# Fitting a helical minibinder to a Patella globin

How can a binder cover greasy side chains when charged ones lie all around them? This site on a globin from Patella, our target, poses that problem: its helices present isoleucine, valine and leucine among aspartate, glutamate and arginine.

Target sequence: MTTICNMGCGSSQNGTTGSETMLTKQDEELIRTSWAEFKNGDVVMDGLHMYYRFFETNPEAKEFFGFAKEGEVNAENNKFRAHVKNVFDIVGGAVDGMDNITEVKEICYDLGVRHKAYGVPSKYFKVVGNSLIYALDRKLHLDSNTKKAWVRLYSIIESEAKRGMAAA

Starting binder, 88 residues: MSLAEVYEEYIESLKRKLKNGRLSSKLLRLYYYAVADQLDELANASEDKISEEEKEKLLKELKELKKVVDRRYERFLRRRRRRRRRRR

Folding the sequences together gives this model.
């Protein structure tokens, strides 16, 4: 089995160069508002584009996902849809938990420890986060401030996950 | 740390948080989804990462943990729905 869940991993490739590791109240509001808008649509169908983007840019990563090894990665693949649903449910949980970021960080650290034990390369945390933001932006056409807010959230997640990997 | 040890520590840590009542409702929602994900991950872990014997043991423990998390999250949802109805 090589199915690995990539919960809420992010990268600060766009707009943030490591100068901020915390979310402002404005960041939190922009994230909550855009997330609420995303949920008004078909979250699973819109969310599939996260993985279309991810595998387009990193086709070798398919070996880490059971749904990608046993069938085509498309909307008709029940395991793929189930995986996407789970990922986006976890994203929603992280959004709900933003005002207690210390506890969210602990979950991200533990995620990193597990990825190390599964042998998943750390570089995929960045790619997954970029792909998540791509999917949100594709649907919502995020303004610059909202996109930066999501990037900041994922930079926190990525930093903690990598810290967990290094400690393992 | 082996995969088995990683899951053992995860289970023990979450048990402590649940016992001590230290999960906010917002983090409880996160764990509600995360534990389901951990179950799926572990169920599909290959033999070269974890023995079948250890996997079965940890799956049983994680399933029991999921029941506790599910029950507490569902209680939260019922309280939230009652408060919304009273405000109408």

Structures and binding effects alike come from a computer model, and nothing is measured. Each variant is built on the best design so far and compared with it. Replacements are always in the binder, and target residues are identified as such.

## The second helix and its surroundings

Binder Arg29 forms a salt bridge with target Asp96, Tyr33 rests against target Asp89 and Ile90, and Asp40 has no stable partner. What follows from p.Arg29Asn, p.Tyr33Trp and p.Asp40Asn?

Computed binding stays about level, so the starting design stands. Asn29 loses the bridge and Trp33 keeps only target Asp89, suggesting that neither lost contact is essential here.

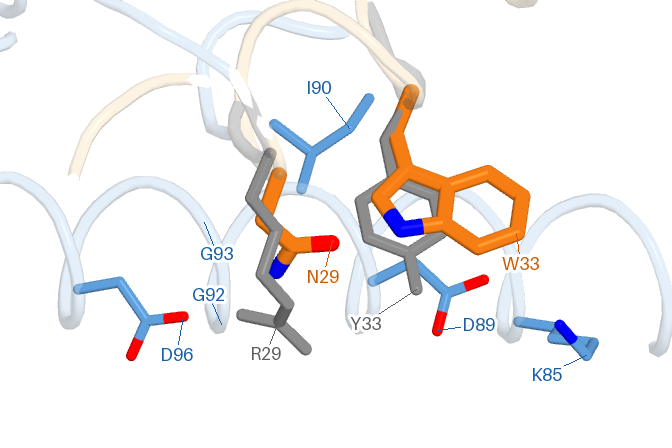
Replacements p.Arg29Asn and p.Tyr33Trp near target Asp89, Ile90 and Asp96, with old side chains gray, new ones orange and target residues blue. The close-ups each come from a single predicted structure, whose polar contacts are dashed; a bond that most other predictions lack is treated as absent in the text.

Binder Tyr31 lies against target Ile107, and Tyr33 against target Asp89 and Ile90. How do p.Tyr31Leu and p.Tyr33Arg fare?

The modelled interface deteriorates. The binder cannot be placed reliably, so there are no contacts to explain why.

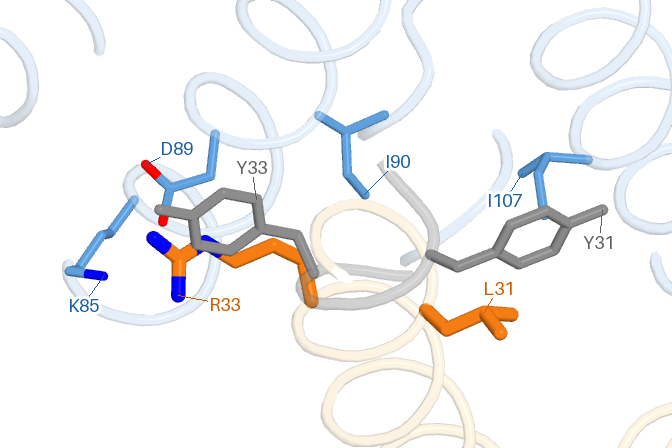
Replacements p.Tyr31Leu and p.Tyr33Arg with target Asp89, Ile90 and Ile107.

Binder Leu27 touches target Glu103, while Asp37 touches target Cys5 and hydrogen-bonds to target Asn86. What about p.Leu27Tyr with p.Asp37Tyr?

The pair is predicted to boost binding and is carried forward. Tyr27 hydrogen-bonds to the backbone of target Asn100, and Tyr37 spreads across target His83, Asn86, Val87 and Ile90. A ring probably suits that partly nonpolar patch better than a carboxylate, though either replacement could be responsible.

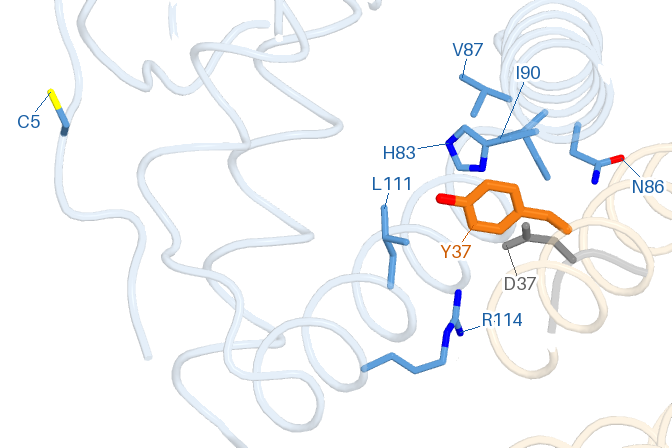
Replacement p.Asp37Tyr among target His83, Asn86, Val87 and Ile90.

Binder Ser24 has no lasting contact, Tyr33 covers target Asp89 and Ile90, and Ala36 grazes target Asn86. Where do p.Ser24Thr, p.Tyr33Leu and p.Ala36Ser lead?

They are predicted to be neutral and are not kept. Thr24 and Ser36 find no steady partner, while Leu33 retains target Asp89. Position 33 apparently does not require a ring.

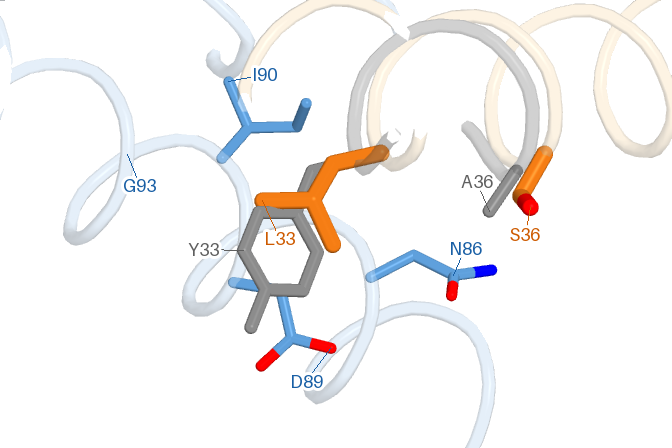
Replacements p.Tyr33Leu and p.Ala36Ser beside target Asn86, Asp89 and Ile90.

Binder Tyr37 covers its patch around target Val87, while Tyr10 and Asn44 merely brush target Asp110 and Lys79, respectively. What do p.Tyr10Phe, p.Tyr37Ile and p.Asn44Met do?

The modelled interface improves, and all three stay. Ile37 holds target Asn86, Val87 and Ile90, Met44 reaches target Gly66, and binder Asp40 gains a hydrogen bond to target Asn86. Phe10 still makes little contact. The added packing at 44 may help, but its contribution is not isolated.

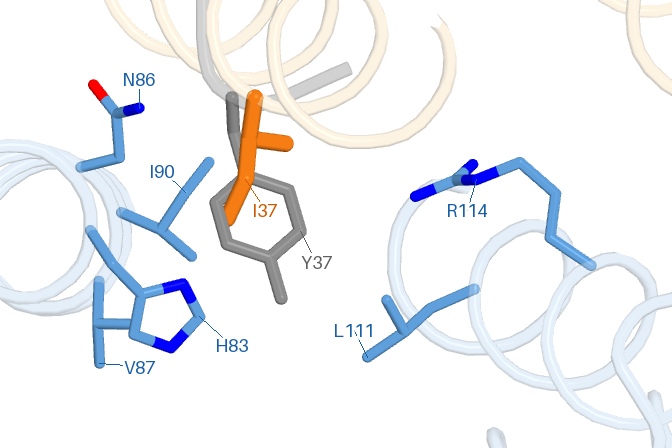
Replacement p.Tyr37Ile facing target His83, Asn86, Val87 and Ile90.

## Around target Arg114 and Ile107

Binder Gln38 leans on target Arg114, and Glu41 forms a salt bridge with that arginine and a backbone hydrogen bond with target Tyr118. What would you expect of p.Gln38Thr and p.Glu41Lys?

Computed binding goes down sharply. The binder shifts, both new residues hardly reach the target, and binder Tyr7 loses target Arg114 and Tyr118. Turning a negative charge positive beside an arginine plausibly causes repulsion.

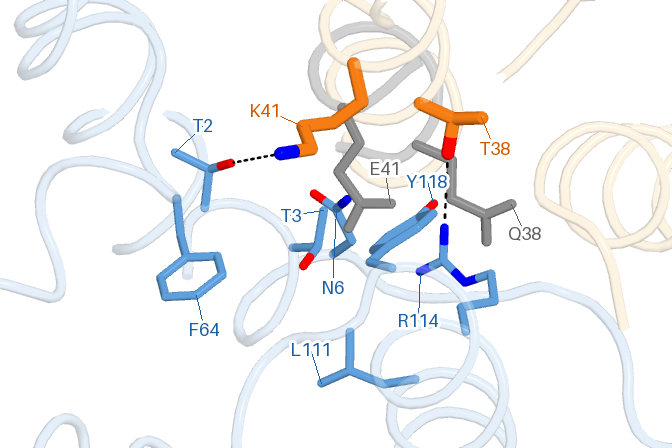
Replacements p.Gln38Thr and p.Glu41Lys with target Phe64, Arg114 and Tyr118.

Binder Tyr33 meets target Asp89 and Ile90, Ala34 meets target Ile107, and Ile37 meets target Asn86, Val87 and Ile90. How does a variant with p.Tyr33Leu, p.Ala34Val and p.Ile37Tyr compare?

It is superior by the score and becomes the best design so far. Leu33 and Val34 keep their predecessors' partners, and Tyr37 contacts target His83 and Ile90. Since Leu33 appeared in a neutral variant and both residues at 37 appear in improved ones, valine's extra nonpolar bulk is a reasonable, unproven explanation.

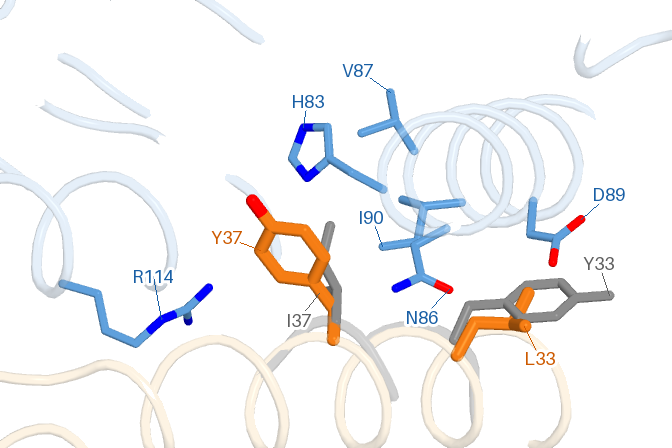
Replacements p.Ile37Tyr and p.Tyr33Leu near target His83, Asp89 and Ile90.

Binder Lys17 bridges to target Glu103 and Glu106, and Leu42 just skims target Tyr118. What comes of p.Lys17Arg and p.Leu42Ala?

They are predicted to be strongly deleterious. Arg17 keeps only the bridge to target Glu106, Ala42 settles against target Tyr118, and the binder moves, losing hydrogen bonds from its Tyr31 and Asp40. Charge is conserved, so altered shape at either position is the likelier cause.

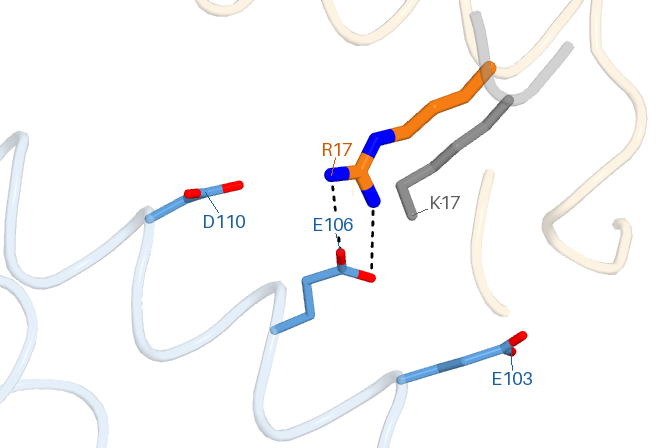
Replacement p.Lys17Arg opposite target Glu103, Glu106 and Asp110.

Binder Ser24 remains unpartnered, Tyr31 touches target Ile107 and hydrogen-bonds to target Glu103, and Gln38 rests on target Arg114. What happens with p.Ser24Thr, p.Tyr31Gln and p.Gln38Asp?

Computed binding goes up, and the trio is adopted. Thr24 takes over the hydrogen bond to target Glu103, Gln31 stays on target Ile107, and Asp38 adds a salt bridge to target Arg114. The gain may come from adding a charge pair while handing an existing bond to another residue.

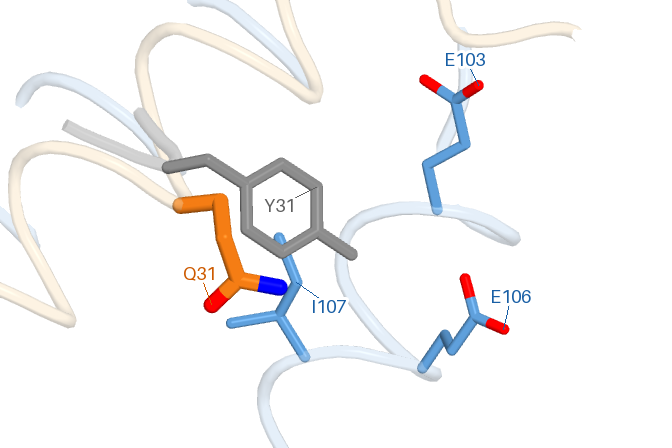
Replacement p.Tyr31Gln beside target Glu103, Glu106 and Ile107.

## The loop after the second helix and its neighbours

Binder Leu39 and Ser51 make no consistent contact, and Ser46 only grazes target Lys69. What is the effect of p.Leu39Ile, p.Ser46Pro and p.Ser51Thr?

The modelled interface is essentially unchanged, and none is retained. The new residues engage as little as the old, which probably explains the indifference.

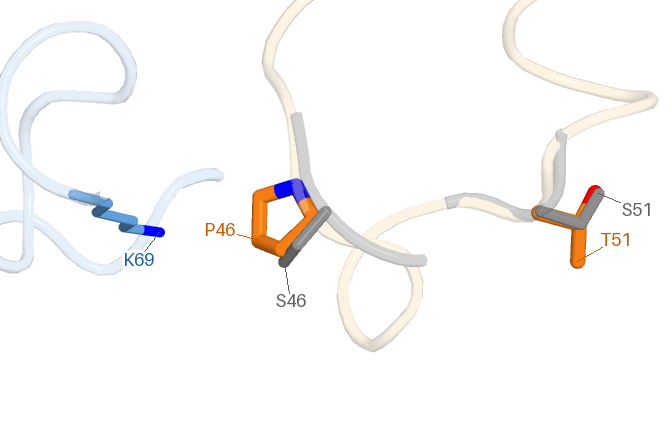
Replacements p.Ser46Pro and p.Ser51Thr with target Lys69.

Binder Leu33 touches target Asp89, Asp38 pairs with target Arg114, and Lys49 hydrogen-bonds to the backbone of target Tyr118. How about p.Leu33Phe, p.Asp38Gln and p.Lys49Met?

This variant is inferior by the score. Phe33 adds target Ile90, but Gln38 and Met49 now only rest against their partners. Losing the salt bridge at 38 is a plausible cause.

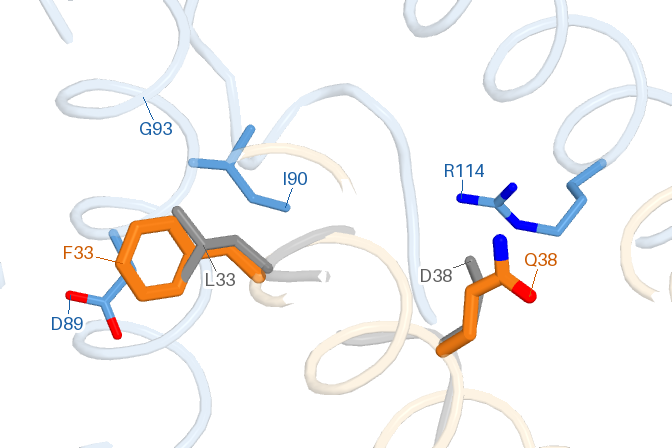
Replacements p.Leu33Phe and p.Asp38Gln near target Asp89, Ile90 and Arg114.

Binder Ser2 brushes target Ala117, Glu41 now hydrogen-bonds to target His83, and Lys49 to target Tyr118. What do p.Ser2Met, p.Glu41Ser and p.Lys49Thr bring?

Computed binding hardly moves, so the best design so far stands. Ser41 makes only glancing contacts, and Met2 and Thr49 have no steady ones. Both hydrogen bonds seem dispensable, which also points away from position 49 as the cause of the previous decline.

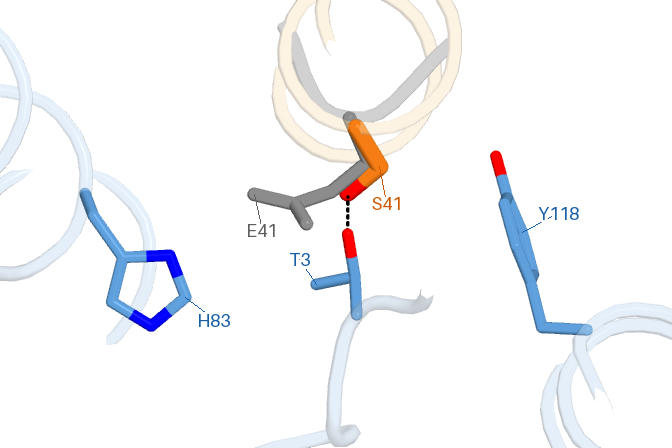
Replacement p.Glu41Ser with target Thr3, His83 and Tyr118.

## The first helix and the start of the second

Binder Leu30 nestles among target Ile90, Gly93, Val104 and Ile107, while Glu41 bonds to target His83. What results from p.Leu30Lys and p.Glu41Arg?

They are predicted to diminish binding greatly. The binder repositions, Lys30 pairs with target Asp110, Arg41 scarcely makes contact, and binder Leu3 and Val6 lose packing. A charge probably fits poorly in leucine's nonpolar seat, although a positive residue at 41 again accompanies a large drop.

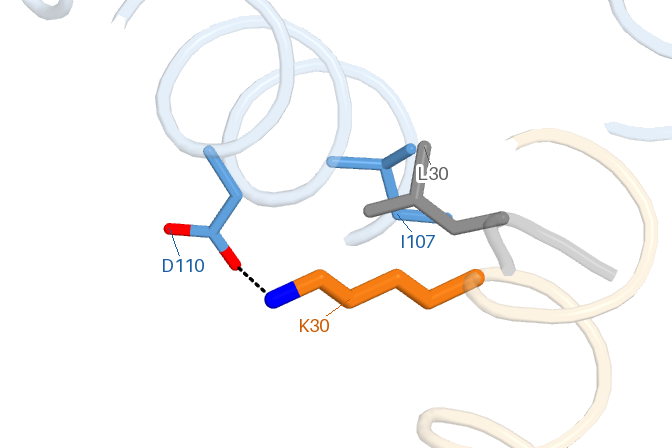
Replacement p.Leu30Lys near target Ile107 and Asp110, with the old binder laid onto the new pose.

Binder Ser2 lightly touches target Ala117, and Glu8 and Leu28 have no regular target partners. Where do p.Ser2Thr, p.Glu8Asp and p.Leu28Ala leave us?

The modelled interface deteriorates severely. None of the new residues steadily engages the target, yet binder Lys17, Lys26 and Leu42 each lose an interaction. Contacts at the replaced positions do not explain this result.

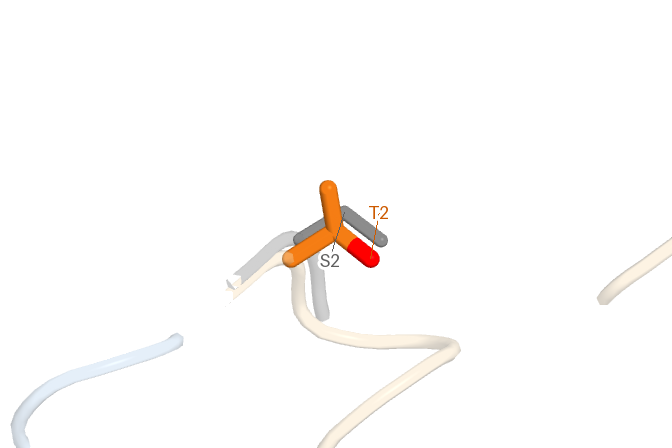
Replacement p.Ser2Thr, with no target residue close enough to draw.

Binder Tyr7 lies on target Arg114 and Tyr118, hydrogen-bonding to the latter. Tyr27 covers target Glu103 and Ile107, and Leu33 touches target Asp89. What of p.Tyr7Phe, p.Tyr27Asn and p.Leu33Ile?

By the score, the variant is far inferior. Phe7 keeps only its packing against target Tyr118, Asn27 bonds to target Glu103 but leaves target Ile107, and Ile33 adds target Ile90. The missing hydroxyl at 7, the missing ring at 27, or both may be responsible.

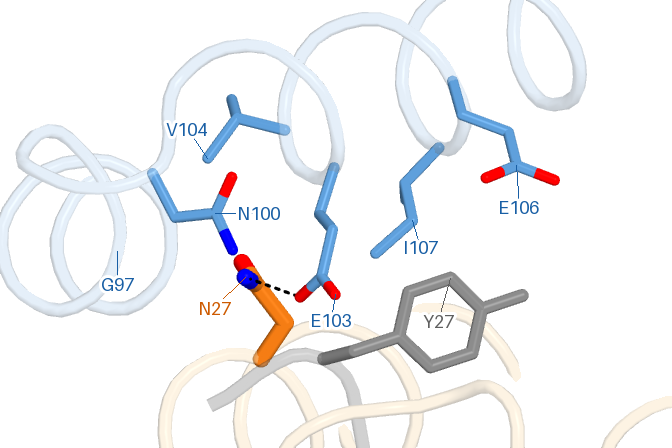
Replacement p.Tyr27Asn among target Asn100, Glu103 and Ile107.

## The interface as a whole

The best design overall, far superior to the start by the score, carries p.Tyr10Phe, p.Ser24Thr, p.Leu27Tyr, p.Tyr31Gln, p.Tyr33Leu, p.Ala34Val, p.Asp37Tyr, p.Gln38Asp and p.Asn44Met.

Its sequence: MSLAEVYEEFIESLKRKLKNGRLTSKYLRLQYLVVAYDLDELAMASEDKISEEEKEKLLKELKELKKVVDRRYERFLRRRRRRRRRRR

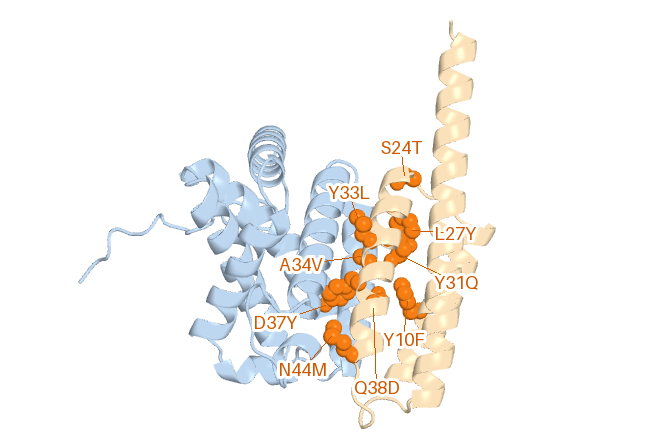
The final complex, with the target pale blue, the binder pale orange and side chains that differ from the start as orange spheres.

So what does this globin want? The predictions favor a nonpolar centre, with binder Leu30 and Val34 against target Ile90 and Ile107, flanked by Tyr27 and a bulky tyrosine or isoleucine at 37. Around it they favor matched polar partners: Asp38 for target Arg114, Lys17 for target Glu106 and Asp110, and Thr24 for target Glu103. On the binder's first helix, Leu3, Val6, Tyr7 and Phe10 cover the surface around target Arg114 and Tyr118, while the side chains at 39, 46 and 51 appear to matter little.

Because the replacements come in groups, the warnings are inferences. The predictions disfavor positive charge at binder positions 30 and 41, removing the acid at 38, and giving up the tyrosines at 7 and 27. They also argue for care with the binder's Lys17, Leu42, Ser2, Glu8 and Leu28, where mild-looking changes accompany large losses in computed binding.